# Designing a minibinder against a Malikia spinosa thioesterase

The target is a thioesterase from Malikia spinosa, or possibly one domain of it. Its binding site consists mostly of strands, bordered by loops and one helix, and mixes nonpolar patches with charged side chains.

Target sequence: MPRLQFQPAARYAFATEMPIEPGQINEGGHLDNVQLLALVSVARTRFFTWLGYSVLDVAGHAFFVADQAVQYRSEGQPGEVLRIEMTPADLNPKGFDLMFRVSAAQSGREVALGKIGLVCVDMVSRKPSPMPEAFSQRLCAD

Starting binder: SFYILEKLFELIYNGDFEELYELFKSQGSEISEYITKEEFEKDKDFWIEYAKKKLKKYKKYLKN

A model of the two together, with the target as the first chain:
């Protein structure tokens, strides 16, 4: 199978930091890949909060992860603090991609690049629906 | 790694959309947590187009 190669975004609108905990280290002595994705999920929640919303309540709509792709560049190490940067991209009427970059905060070493595909769903009808206009404007403000 | 998307590429490339919901469910998408298979199927054309657009978009990142 062909391999995907991501390019980092030119700019990331949002950043948060989370320490690697001992329980997240695998038998090989580095951050477990599943645990990395769990930390990215926490960062996504913080991104929506930073915008002034929550993932499950944007004017009666929710944003669901429909797909995700990650390119691992290096291993997170015990004792490191991860910096997770995020920015929206590829906006369309019913969703957007959330681009992310994970680095070791102390050194700047790249750990992972990826994107999260988000679909806007009206929580009453349970249908994919246009994003509320105010939210779309907020995504573009920064 | 990109192994989560490998099956999606295979299904879309081969034109097999009958199992798309089960693919999303098996690949850890949040869709099945909040949308039943019945609800998903009512908007099947949207989800098929979503998957096709993603495949087209990811093709520009492919390397040998």

Every structure and outcome here is computed, with no affinity measurements behind it.

At the start, the binder's third helix meets target R44 and F64 to A66. Its fourth helix reaches from target R126, K127 and P128, across V119 and D67, to the N-terminal loop. Each step alters the best design so far and is compared with it.

## I4F/I35F

Basically, I4F/I35F pushes predicted binding upward. Binder position 4, in the first helix, previously had no steady contact and now touches target D67. In a binder loop, I35 reached only target V121, whereas F35 also covers F64 and R126. Nearby, binder E39 gains a salt bridge to R126. The broader ring plausibly fills this patch better, though neither substitution is tested alone. Both are carried forward.

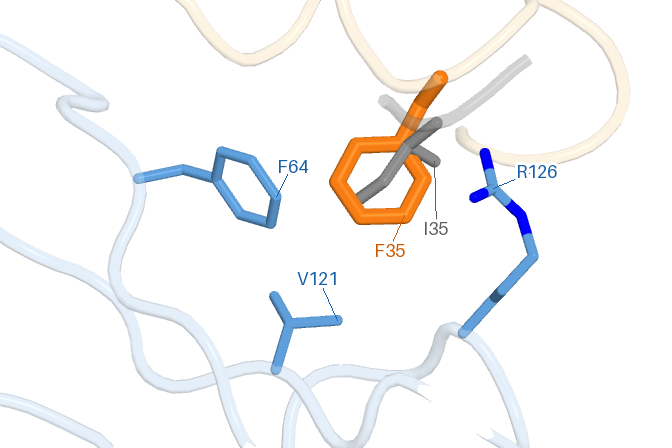
I35F beside target F64, V121 and R126, with the old side chain gray, the new one orange and target residues blue. Here and below, any dashes link polar atoms that lie close in one sampled model; only those that persist from model to model count as bonds in the text.

## E39R

With E39R, the binder is predicted to bind much less avidly. The fourth-helix glutamate paired with target R126, and the variant has no reliable modelled placement. Arginine removes that attraction and probably adds repulsion beside target R126 and K127. E39 stays.

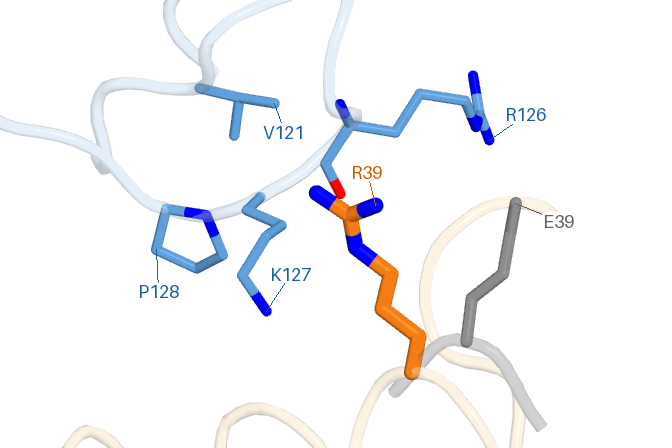
E39R overlaid on the earlier pose, near target R126 and K127.

## L20A

The L20A variant's predicted affinity rises above that of the best design so far. Neither side chain at this second-helix position steadily touches the target. Elsewhere, binder L5 gains contact with target D67 and A69, and binder F9 with D67, while binder F4, F24 and S29 lose contacts. The smaller residue may let the helices settle differently. A20 is kept.

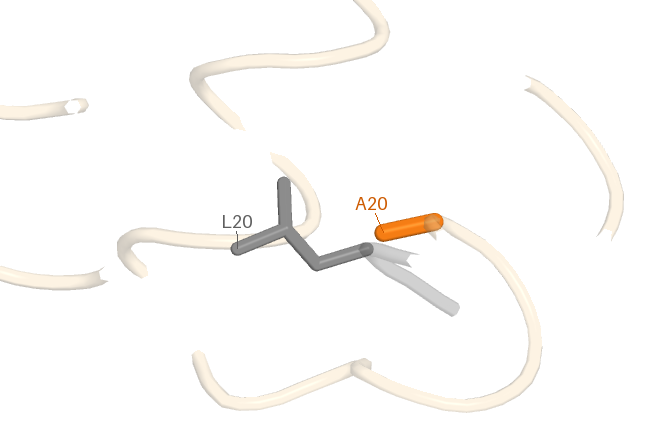
L20A, with no target residue close enough to draw.

## I31V/D43T

I31V/D43T leaves predicted affinity sharply diminished. Binder I31, in the third helix, rested on target A66, while D43, in the fourth, paired with target K127 and touched P128. No dependable complex emerges. Shortening a nonpolar contact and removing a charge could each hurt, and both are dropped.

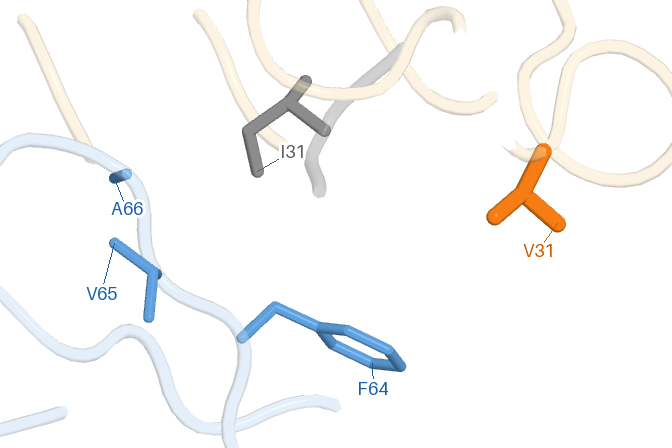
I31V overlaid on the earlier pose, near target F64, V65 and A66.

## Y34Q/F46M

Basically, Y34Q/F46M pushes predicted binding far downward. Binder Y34, in the third helix, lay against target F64, and F46, in the fourth, against target K94, V119 and P128. The variant's position is uncertain. Flexible chains may cover these surfaces less well than rings, but the two effects cannot be separated. Both rings stay.

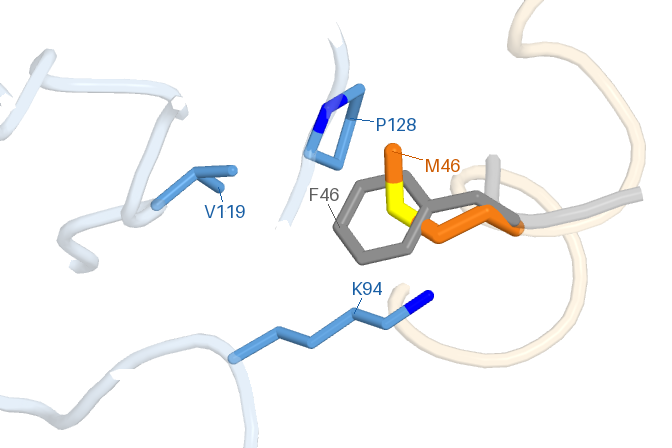
F46M overlaid on the earlier pose, near target K94, V119 and P128.

## F9Y

With F9Y, the binder is predicted to bind less avidly. This first-helix ring still touches target D67, and its new hydroxyl hydrogen-bonds to D67 and K115. However, binder Y58 loses its bond to D67 and its contact with target A69. The tyrosines may compete for one polar site, so F9 remains.

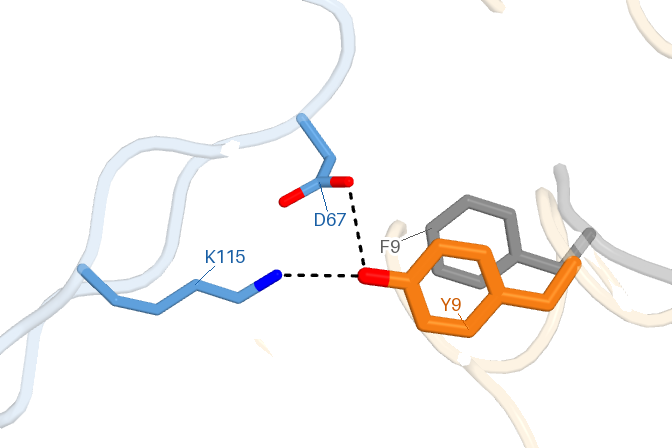
F9Y beside target D67 and K115.

## F35E/W47I

The F35E/W47I variant's computed affinity sinks far below that of the best design so far. Binder F35 covered target F64, V121 and R126, and W47, in the fourth helix, covered target A66 and V119. No convincing binding arrangement is found. Losing either ring could explain this, as could putting a charge against nonpolar surface. Neither substitution is kept.

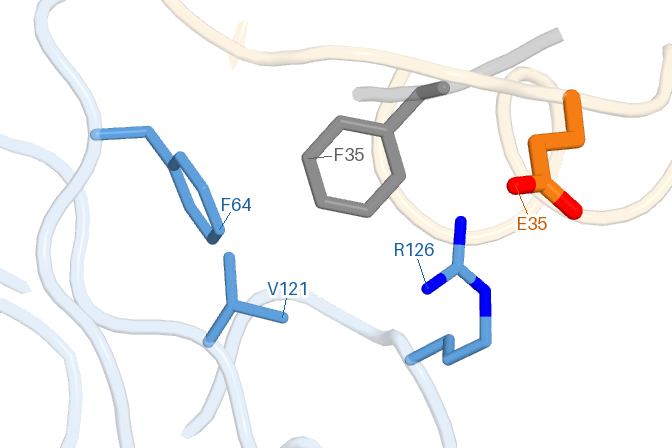
F35E overlaid on the earlier pose, near target F64, V121 and R126.

## F24L

F24L improves predicted affinity. The second-helix phenylalanine only grazed target A66, and leucine makes no steady target contact. The contacts do not explain the gain, though packing within the binder might. L24 is carried forward.

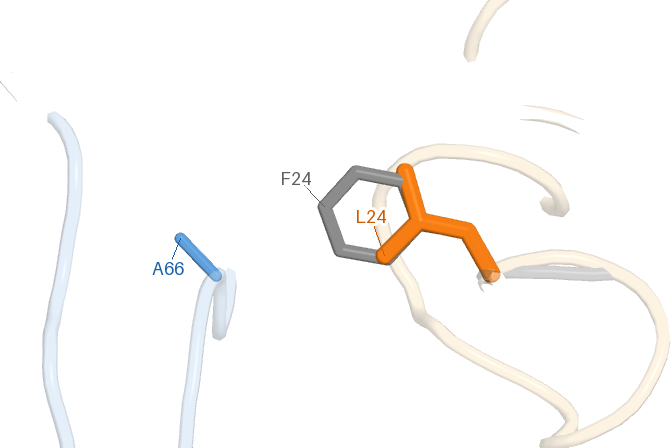
F24L near target A66.

## L62M

Basically, L62M leaves predicted binding about where it was. At the end of the fourth helix, leucine touches target P2 and L4, and methionine adds R3. This edge seems to accept either nonpolar chain. L62 is retained.

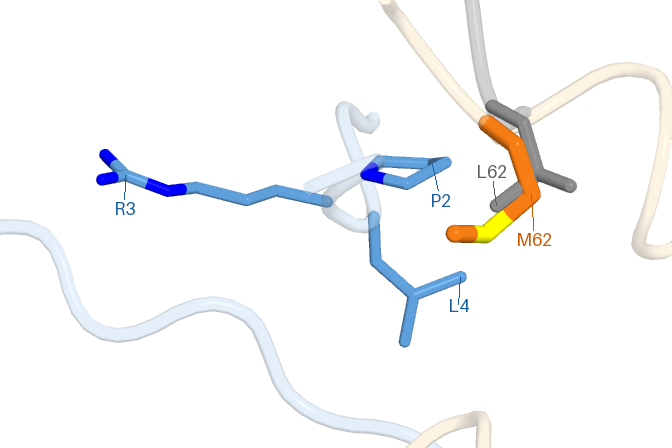
L62M beside target P2, R3 and L4.

## Y58R

With Y58R, the binder is expected to hold the target less tightly. The fourth-helix tyrosine hydrogen-bonded to target D67 and K115 and pressed against A69 and K115. Arginine makes no steady contact, even with acidic D67 nearby, perhaps because K115 repels it. Y58 stays.

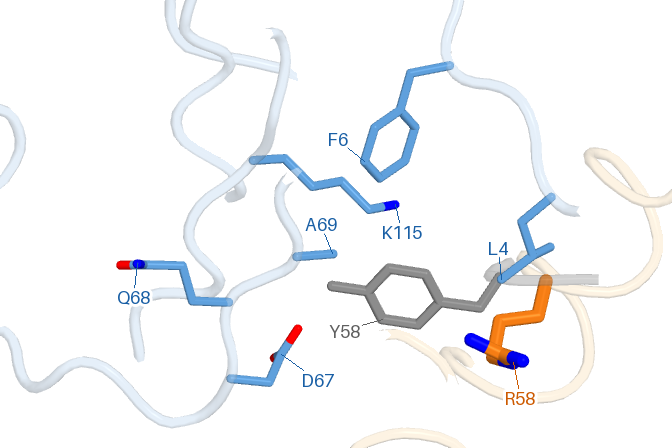
Y58R near target D67, A69 and K115.

## E30S/K57R

The E30S/K57R variant's modelled affinity falls well below that of the best design so far. In the third helix, serine keeps the hydrogen bond to the backbone of target V65 but loses the R44 salt bridge and the packing against F64 and V65. In the fourth, arginine preserves the salt bridge to target D90 but loses the packing there. Position 30 is the likelier cause, though it is not isolated. Both are discarded.

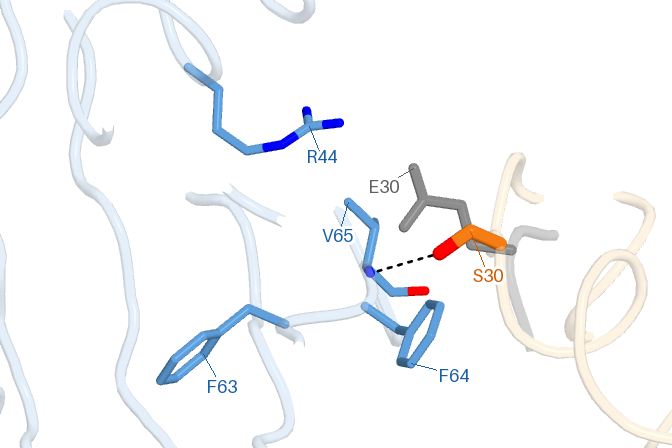
E30S near target R44, F64 and V65.

## F35K

F35K greatly diminishes predicted affinity. The loop's ring spanned target F64, V121 and R126, and with lysine the binder cannot be placed reliably. This lone substitution suggests that the patch wants nonpolar cover, and a positive charge beside R126 may add to the cost. F35 remains.

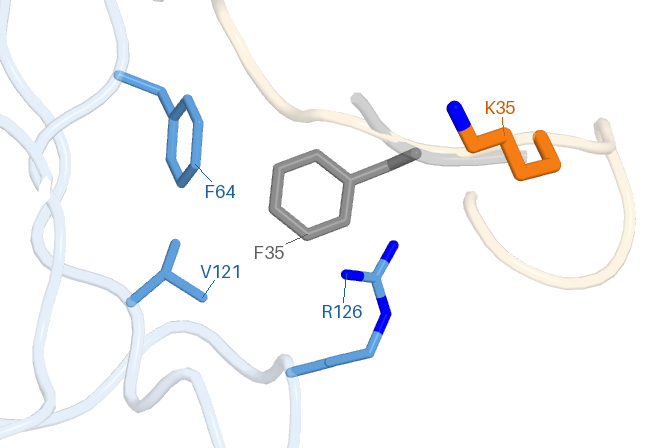
F35K overlaid on the earlier pose, near target F64, V121 and R126.

## F35D/D43L

Basically, F35D/D43L drives predicted binding steeply downward. Aspartate replaces the ring over target F64 and V121, while leucine cannot form the salt bridge to target K127. No trustworthy complex results. Either change could be responsible, although charges of both signs at binder position 35 now accompany large losses. The pair is dropped.

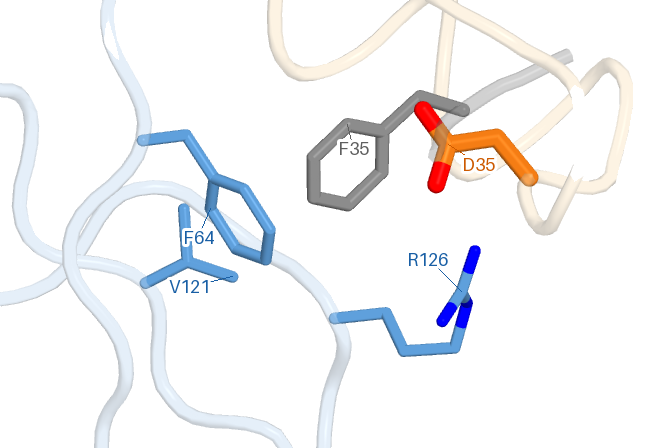
F35D overlaid on the earlier pose, near target F64, V121 and R126.

## D43Y/N64G

With D43Y/N64G, the binder is predicted to bind far less avidly, and its placement is unresolved. Binder D43 paired with target K127, whereas the terminal N64 had no steady contact. That points toward the lost charge or added bulk at position 43, without proving it. Neither is kept.

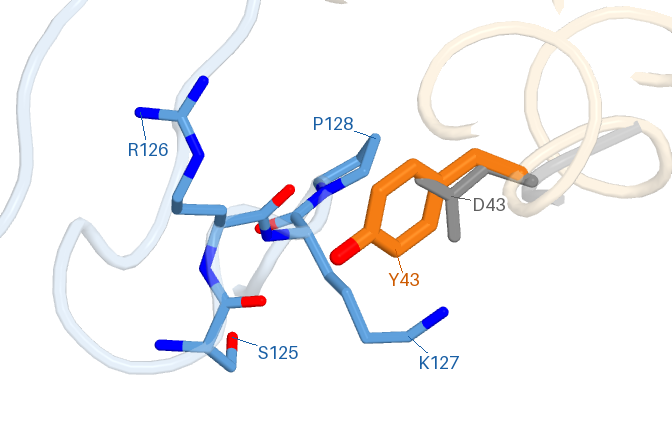
D43Y overlaid on the earlier pose, near target R126, K127 and P128.

## L5W

The L5W variant's predicted affinity sinks below that of the best design so far. First-helix leucine touched target D67 and A69. Tryptophan reaches A66, D67 and Q68 and hydrogen-bonds to the Q68 backbone, but leaves A69, while binder E30 loses contact with target F64. The bulky ring may shift the binder's seating. L5 stays.

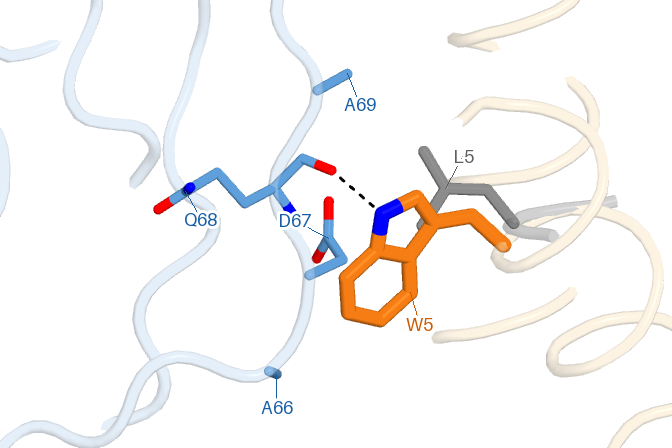
L5W beside target A66, D67, Q68 and A69.

## E30Y

E30Y sharply reduces predicted affinity. Tyrosine still touches target V65 but gives up the R44 salt bridge, the V65 backbone bond and the F64 contact. Binder F35 also loses touch with target R126. Like serine earlier, tyrosine lacks the negative charge, which suggests that pairing with R44 matters. E30 remains.

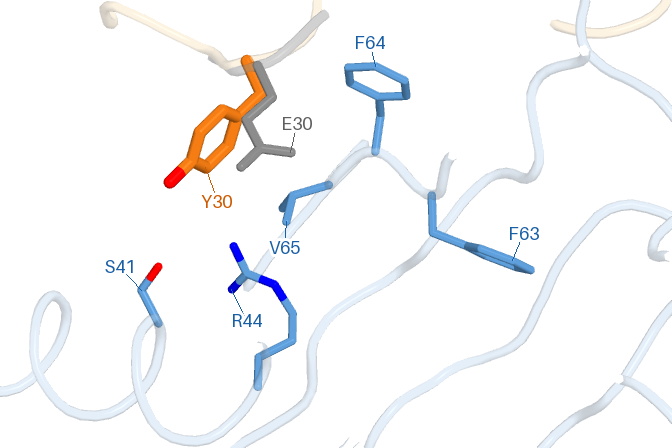
E30Y near target R44, F64 and V65.

## I31Y/F46Y

Basically, I31Y/F46Y pushes predicted binding a long way down. Binder I31 sat against target A66, and F46 against target K94, V119 and P128. The variant finds no dependable placement. A ring at 31 may crowd the strand, or a hydroxyl at 46 may be buried without a partner. Both are discarded.

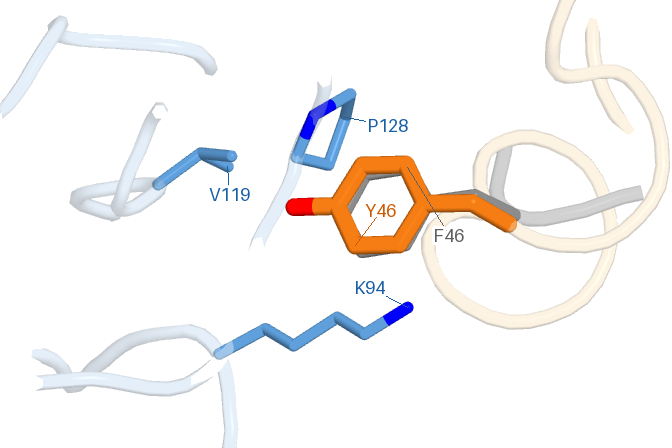
F46Y overlaid on the earlier pose, near target K94, V119 and P128.

## What this target wants

The best design carries I4F/L20A/F24L/I35F. It is predicted to bind far better than the start, with a confidently modelled interface.

Final binder: SFYFLEKLFELIYNGDFEEAYELLKSQGSEISEYFTKEEFEKDKDFWIEYAKKKLKKYKKYLKN

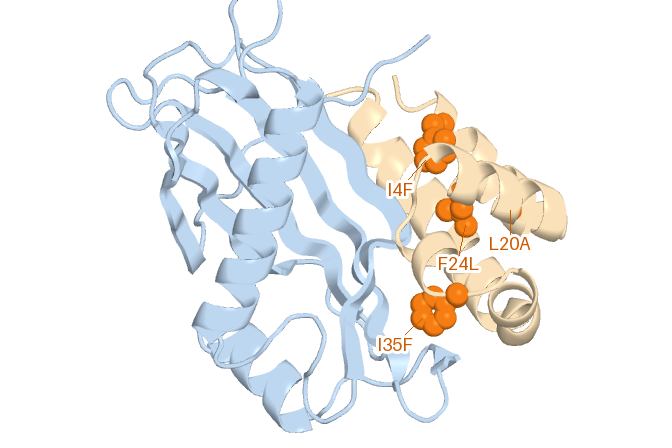
The final complex, with the target pale blue, the binder pale orange and side chains that differ from the start as orange spheres.

The predictions favor nonpolar cover over the target's strands: binder F35 on target F64 and V121, I31 on A66, and F46 and W47 on V119, with Y34 also on F64. Positions 31, 34, 46 and 47 were changed only in pairs, so their individual needs are less certain.

Around this core, they favor acidic binder residues facing basic target ones: E30 with R44, E39 with R126 and, on paired evidence only, D43 with K127. Near target D67, the favored binder set is L5, F9 and hydrogen-bonding Y58. Binder position 62 accepts leucine or methionine, and the smaller A20 and L24 are predicted to help without steady target contact.

The modelled outcomes argue against charge at binder position 35, removing the acidic partners, arginine at 58, and extra bulk or hydrogen bonds near target D67 that displace existing contacts.